# Mutants of a minibinder against a pyridoxamine 5'-phosphate oxidase domain protein

The target was a pyridoxamine 5'-phosphate oxidase N-terminal domain-containing protein from the TACK group.

Target sequence: MIEFTRGEEEFLQSIEEARIATSHADIPHVKPVSFIYHDNIIFIATDYQTRTFKNIKINPKASVAIDVYESGKHRAICIQGKVKIIEEGQEFMQMYKMFENKFTWVRNEPWKENEAPFLKIITTNKTSWGLK

Starting binder sequence: SKEEEIKKLVDEAFDKVLKIEKIKDKLDIIRIRNDFIMLEVYFLELFRKSGGSPKVIKELIDVQKKIREEAKGKEGEEVVKAIKKVFYEKEKNN

Predicted starting complex, target first:
Amino acid sequence: MIEFTRGEEEFLQSIEEARIATSHADIPHVKPVSFIYHDNIIFIATDYQTRTFKNIKINPKASVAIDVYESGKHRAICIQGKVKIIEEGQEFMQMYKMFENKFTWVRNEPWKENEAPFLKIITTNKTSWGLK
Amino acid sequence: SKEEEIKKLVDEAFDKVLKIEKIKDKLDIIRIRNDFIMLEVYFLELFRKSGGSPKVIKELIDVQKKIREEAKGKEGEEVVKAIKKVFYEKEKNN
Repeated sequence: MIEFTRGEEEFLQSIEEARIATSHADIPHVKPVSFIYHDNIIFIATDYQTRTFKNIKINPKASVAIDVYESGKHRAICIQGKVKIIEEGQEFMQMYKMFENKFTWVRNEPWKENEAPFLKIITTNKTSWGLK
Repeated sequence: SKEEEIKKLVDEAFDKVLKIEKIKDKLDIIRIRNDFIMLEVYFLELFRKSGGSPKVIKELIDVQKKIREEAKGKEGEEVVKAIKKVFYEKEKNN
């Protein structure tokens, strides 16, 4: 299992938005998404009707980039991983509660099992800079 | 309700861990909060699947006691590791 350093974990916990890249038939797609990092895993909230979800169903591989450029300092992490789709059950409810706790938009527009999925990304490779 | 009791027990356990171990680091607080969120959901689902067995509440109390015992005298990341250790042992034995 790929482990994150403390500096990487601090960065991932401090940021709300990531860029997720997915692909099908050699066509890449990228979009901004809300995410949570917990215990070496990236969780992403998405919708069934997105290109992201359609790509993941056929090709369950993703890359995720998170960065902040500020006053000449660049802090970034790029992650590649395998994706599991979580739609219901205990794992769904655990992810949902974490998102509800972190994000106001979730509390304002709640949803239930099978109304939208979470993506669980298991990291296979990572590269970071400006983090410790 | 018994589900509200589960939520209250988890909230109280979280607060006690933070207060007793004097945890102030933001990362450690977030990690511990997420672990307790997962614990709460785990026990709520177990309670529902058991048809509301009071045995589940007893198990939760035992887990919380073990968390406090394992975390005692530790700081920061070591408290996080202690919580994960107890959680992992519980899941493995069920």

All structures and outcomes described here were computed from models of the binding interface, and none was measured.

## 1. Leucine in place of Tyr42

Tyr42, on the binder's second helix, only grazed the target's Gln90 and Gln94. Leucine here was predicted to be very harmful, and the mutant could not be placed reliably on the target. The light contacts did not explain so large an effect, although the aromatic ring may have supported nearby packing. The starting design remained the running best.

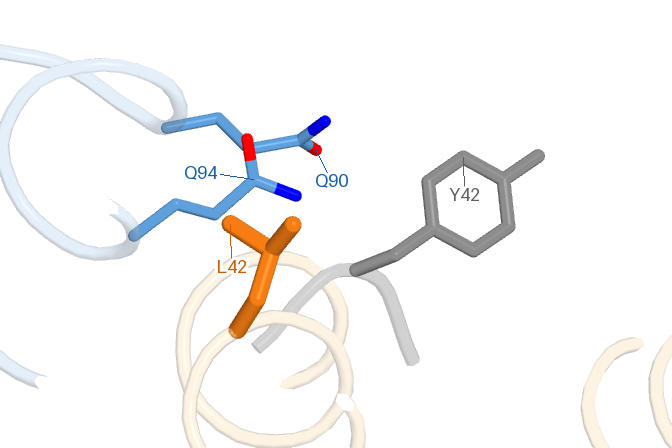
Leucine (orange) in place of binder Tyr42 (gray), overlaid on the earlier pose, with target Gln90 and Gln94 in blue. Dashes in these pictures mark polar contacts in a single prediction; the text counts only contacts that most of the models share.

## 2. Threonine in place of Glu45

One turn along the same helix, Glu45 made marginal contact with the target's Gln90 and Met93. With threonine, the modelled interaction got stronger, and this mutant became the running best. Thr45 kept only a light touch on Gln90. Since no contact was gained, this edge of the site may simply have suited a short, neutral polar group better than a long, charged one.

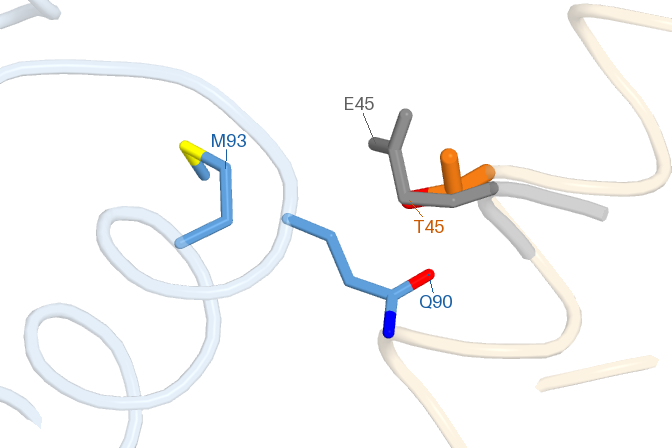
Threonine in place of binder Glu45, with target Gln90 and Met93.

## 3. Glutamine in place of Ile37

Ile37, in the second helix, lay against the target's Lys97, Met98 and Asn101. Glutamine was predicted to destabilize the complex and was not kept. Gln37 still rested on Lys97 and formed a hydrogen bond to Asn101, but lost Met98. Elsewhere, binder Arg31 gained a salt bridge to target Glu9, and binder Tyr42 a backbone hydrogen bond with target Gln90. These polar gains apparently did not repay the lost hydrophobic packing.

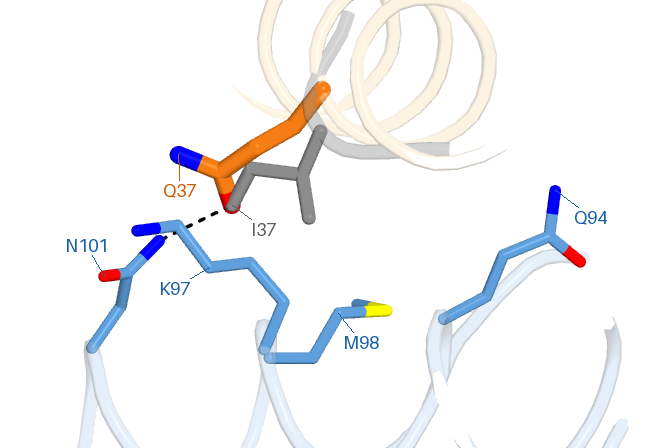
Glutamine in place of binder Ile37, with target Gln94, Lys97, Met98 and Asn101.

## 4. Leucine in place of Ile30

Ile30, early in the second helix, packed against the target's Gln13. The modelled interaction got weaker with leucine, so isoleucine stayed. Leu30 also met Gln13, and binder Arg31 paired with target Glu9, leaving no obvious cause among the contacts. Isoleucine's branching, closer to the backbone, may have fitted the space better.

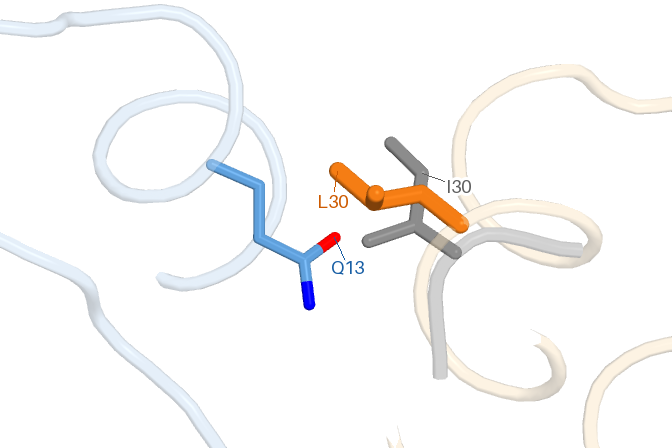
Leucine in place of binder Ile30, beside target Gln13.

## 5. Isoleucine in place of Thr45

In the running best, Thr45 just reached the target's Gln90. Isoleucine was predicted to destabilize the complex severely and was dropped. No dependable binding arrangement emerged. Both side chains branch at the same carbon, but isoleucine is larger and lacks the hydroxyl. Since glutamate had also supported a bound model, the position seemed to prefer a polar residue.

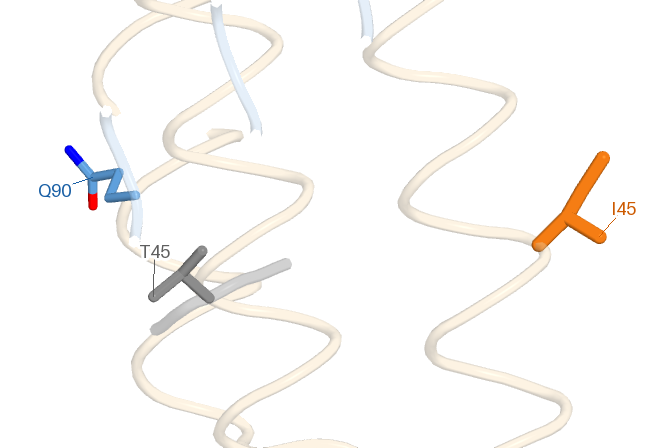
Isoleucine in place of binder Thr45, overlaid on the earlier pose near target Gln90.

## 6. Lysine in place of Glu77

Glu77, on the binder's fourth helix, had formed a salt bridge with target Arg6 in the starting design, though it only brushed that residue in the running best. Reversing its charge was predicted to be harmful, and glutamate was retained. Lys77 also lay just within reach of Arg6, where it probably exchanged attraction for repulsion.

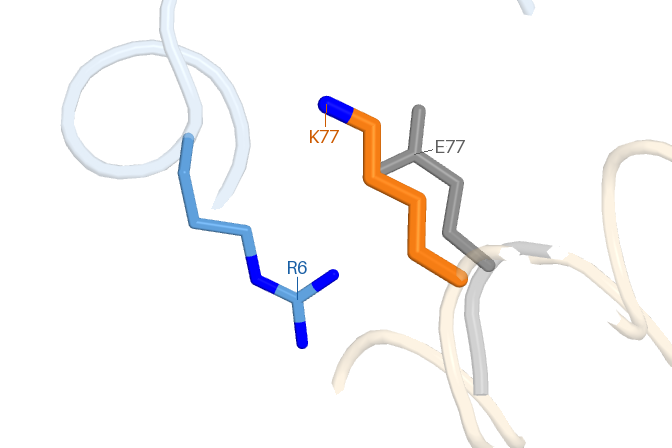
Lysine in place of binder Glu77, beside target Arg6.

## 7. Asparagine in place of Val41

Val41, in the second helix, nestled among Met93, Gln94 and Lys97 of a target helix. With asparagine, the modelled interaction got much weaker, and the running best was unchanged. The mutant's position on the target was uncertain. An amide probably paid a high price for shedding water in a spot that had suited valine's methyl groups.

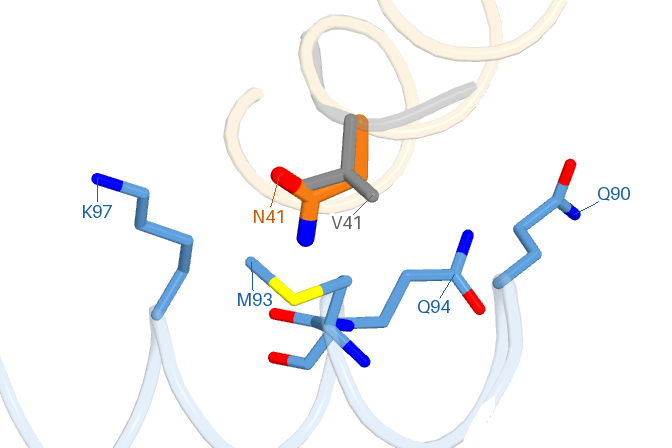
Asparagine in place of binder Val41, overlaid on the earlier pose with target Gln90, Met93, Gln94 and Lys97.

## 8. Alanine in place of Ile83

Ile83, in the fourth helix, had no consistent contact with the target. Alanine was predicted to destabilize the complex and was not adopted. Ala83 had no regular partner either, although binder Arg31 gained a salt bridge to target Glu9 and binder Tyr88 a hydrogen bond to target Asp39. The contacts did not account for the decline; the smaller side chain may have loosened the binder's own packing.

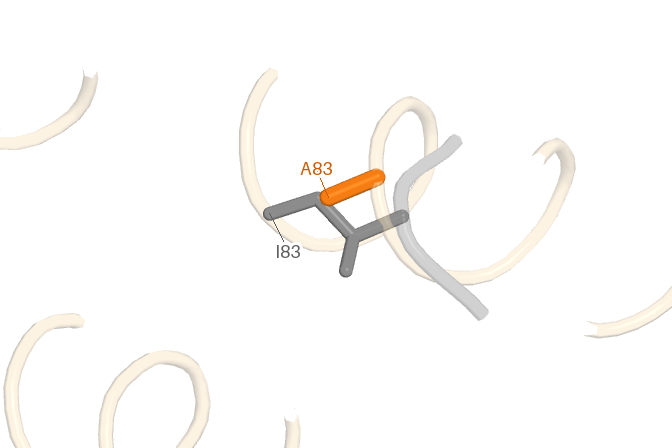
Alanine in place of binder Ile83, with no target residue near enough to draw.

## 9. Leucine in place of Tyr42, alongside Thr45

This mutation was now made in the design carrying Thr45, where Tyr42 still lightly touched target Gln90 and Gln94. It was predicted to be very harmful, and tyrosine stayed. Once more, no trustworthy bound structure was obtained. The same result in both backgrounds suggested that tyrosine's ring or hydroxyl supplied something leucine could not.

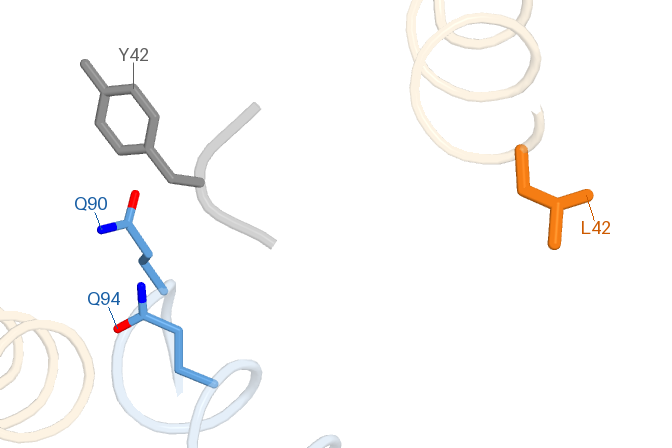
Leucine in place of binder Tyr42, overlaid on the earlier pose with target Gln90 and Gln94.

## 10. Serine in place of Met38

The binder's Met38, midway along the second helix, packed against target Gln94 and shared a backbone hydrogen bond with it. Serine made the modelled interaction weaker and was set aside. Ser38 preserved both contacts, while binder Arg31 paired with target Glu9 and binder Asp35 came near the like-charged target Asp39. That repulsion, or the loss of methionine's nonpolar surface, could have been responsible.

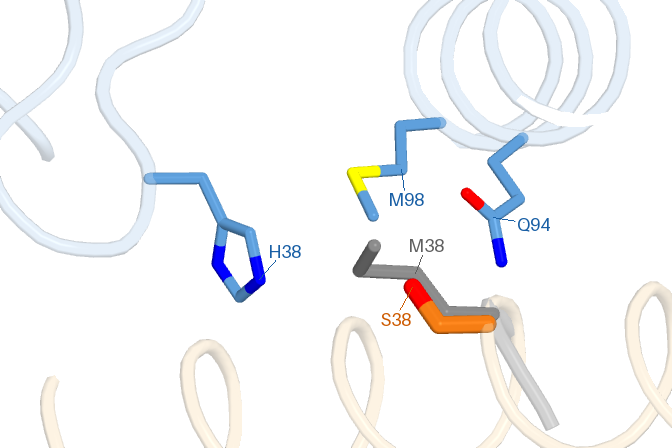
Serine in place of binder Met38, with target His38, Gln94 and Met98.

## 11. Phenylalanine in place of Val41

This mutant put an aromatic ring where Val41 met the target's Met93, Gln94 and Lys97. It was predicted to destabilize the complex greatly, so valine remained. The binder could not be positioned with confidence, perhaps because the ring was too bulky to fit between the helices. Together with the asparagine mutant, this implied a need for a side chain both small and nonpolar.

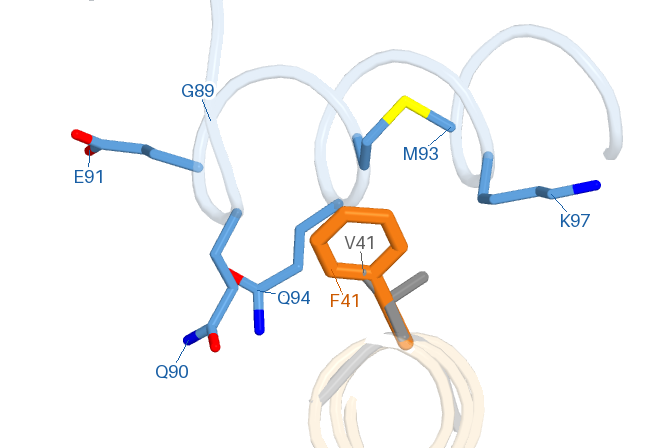
Phenylalanine in place of binder Val41, overlaid on the earlier pose with target residues including Gln90, Met93, Gln94 and Lys97.

## 12. Lysine in place of Arg31

Arg31, in the second helix, sat near another positive charge, the target's Arg6. Lysine was predicted to be helpful and was carried forward. Lys31 remained near Arg6 but formed a salt bridge with target Glu9, and binder Met38 gained packing against target Met98. Arginine had reached Glu9 in several poorer mutants, so that bridge alone did not ensure improvement. Lysine's smaller charged group may have fitted more easily beside Arg6.

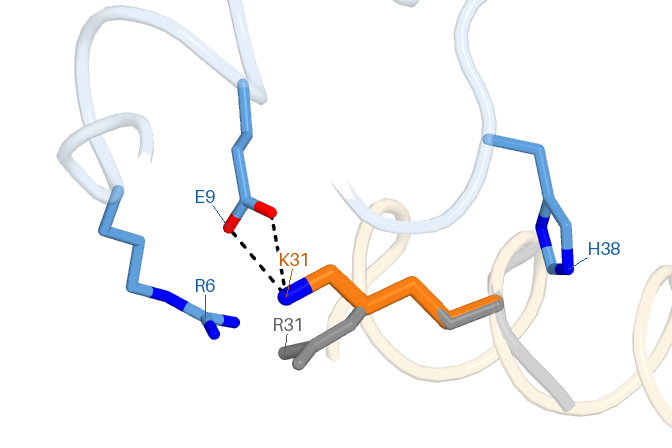
Lysine in place of binder Arg31, with target Arg6, Glu9 and His38.

## 13. Isoleucine in place of Lys31

Lys31 lay close to target Arg6 while pairing with Glu9. With isoleucine, the modelled interaction got far weaker, and lysine was kept. Ile31 made only glancing contact with target Arg6, Gln13 and His38. The binder also lost Ile30's packing against Gln13, Glu77's salt bridge to Arg6 and Glu91's hydrogen bond to target Gln90. A long, positive side chain here probably helped to seat the wider interface.

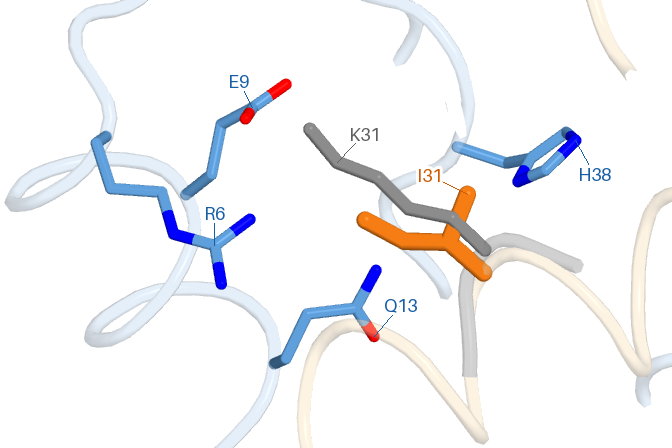
Isoleucine in place of binder Lys31, with target Arg6, Glu9, Gln13 and His38.

## 14. Tyrosine in place of Asp35

Asp35, in the second helix, scarcely reached His38 on a target strand. Tyrosine was predicted to stabilize the complex, giving a new running best. Tyr35 packed against His38 and formed a hydrogen bond to Asp39 in the adjoining target loop. The ring likely supplied contact surface, while the hydroxyl offered that acidic residue a donor instead of another negative charge.

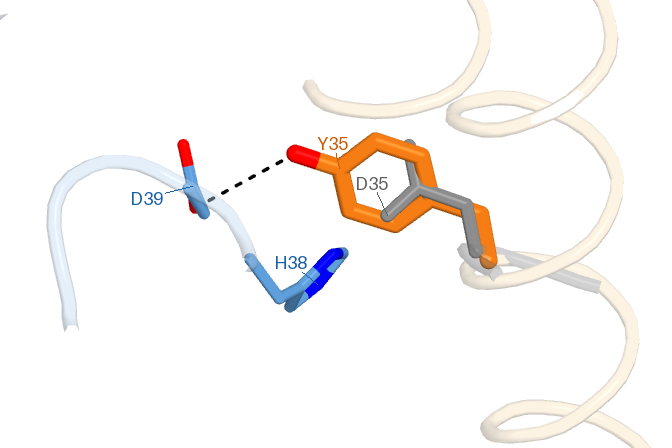
Tyrosine in place of binder Asp35, with target His38 and Asp39.

## 15. Lysine in place of Glu91

The binder's Glu91, late in the fourth helix, formed hydrogen bonds with target Gln90 and Gln94. Lysine was predicted to be harmful and was not retained. Lys91 lost both bonds and merely skimmed Gln94. The glutamine amides had presumably donated hydrogen bonds to the carboxylate, which lysine's charged amine could not accept.

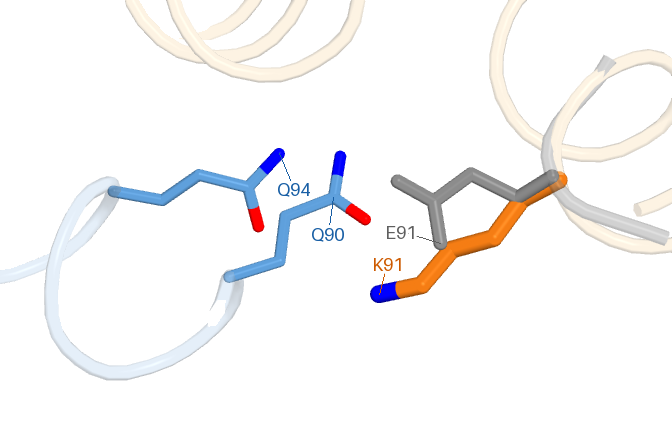
Lysine in place of binder Glu91, with target Gln90 and Gln94.

## 16. Alanine in place of Lys90

The binder's Lys90, also in the fourth helix, made no lasting contact with the target. Alanine made the modelled interaction stronger and entered the running best. Ala90 gained no partner, and binder Glu91 lost its hydrogen bond to target Gln94, so the contacts left the improvement unexplained. Alanine's preference for helices may have steadied this end of the binder.

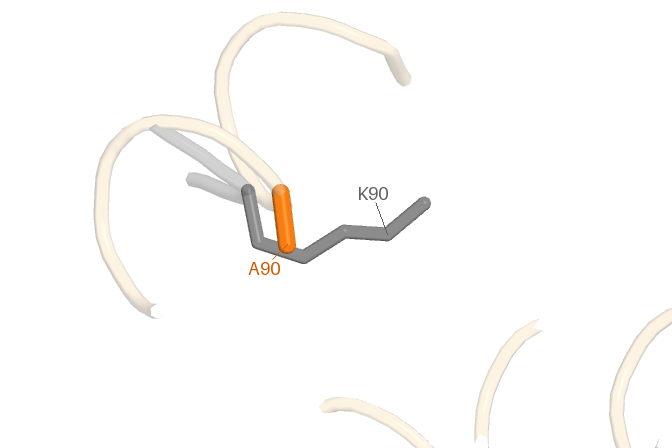
Alanine in place of binder Lys90, with no target residue close enough to show.

## 17. Glutamate in place of Lys92

Lys92, near the end of the fourth helix, had no regular partner on the target. Glutamate was predicted to be harmless but offered no clear gain, and the running best stood. Glu92 did not engage the target either, which probably explained why either charge was tolerated.

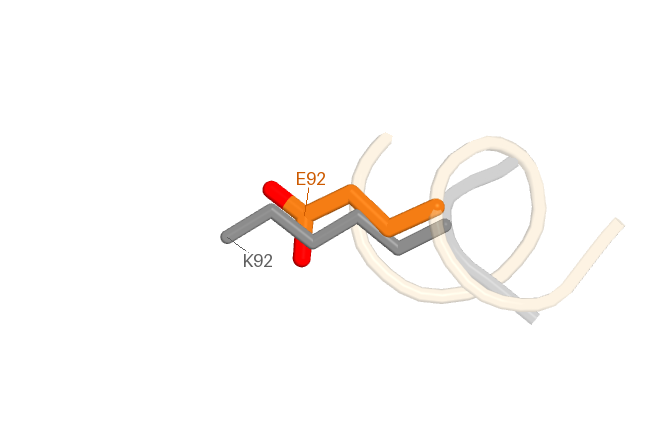
Glutamate in place of binder Lys92, with no target residue within drawing range.

## The best design and what the predictions favored

The best design was mutant 16, which combined Lys31, Tyr35, Thr45 and Ala90. Its modelled interaction was far stronger than that of the starting design, and its interface was predicted with confidence.

Final binder sequence: SKEEEIKKLVDEAFDKVLKIEKIKDKLDIIKIRNYFIMLEVYFLTLFRKSGGSPKVIKELIDVQKKIREEAKGKEGEEVVKAIKKVFYEAEKNN

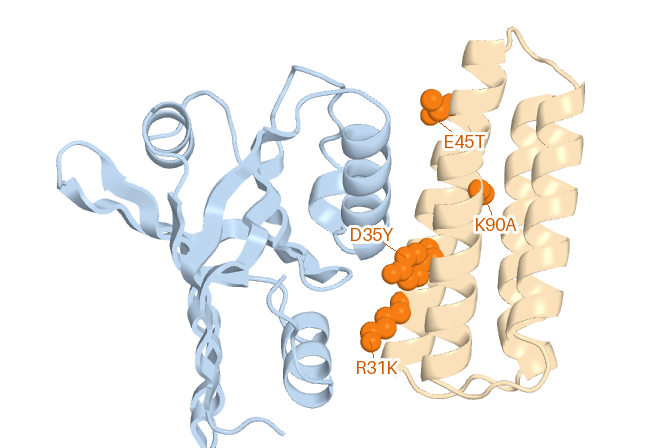
The final complex, with the target in pale blue, the binder in pale orange and side chains that differ from the start as orange spheres.

The binder's second helix carried most of the interface. At one end, Leu27 and Ile30 packed against the target helix running from Arg6 to Gln13, while the binder's acidic Asp25, Asp28 and Glu77 paired with Arg6. Positions 25, 27 and 28 were never varied, so their roles rested on contacts alone. In this region the predictions favored isoleucine at 30, glutamate at 77 and a lysine at 31 able to reach target Glu9. Beside target His38 and Asp39 they favored tyrosine at 35, with binder Lys84 supplying a salt bridge to Asp39.

Along the target helix from Gln90 to Asn101, the predictions favored hydrophobic binder residues at 37 and 38, a small nonpolar one at 41, tyrosine at 42, a short polar one at 45 and a hydrogen-bond acceptor at 91. Away from the target, they preferred isoleucine at 83 and alanine at 90, and accepted either charge at 92.

The changes most strongly disfavored were polarity or bulk at 41, leucine at 42, and isoleucine at 31 or 45. Positions 42 and 45 showed that a residue with only light contacts was not necessarily free to vary.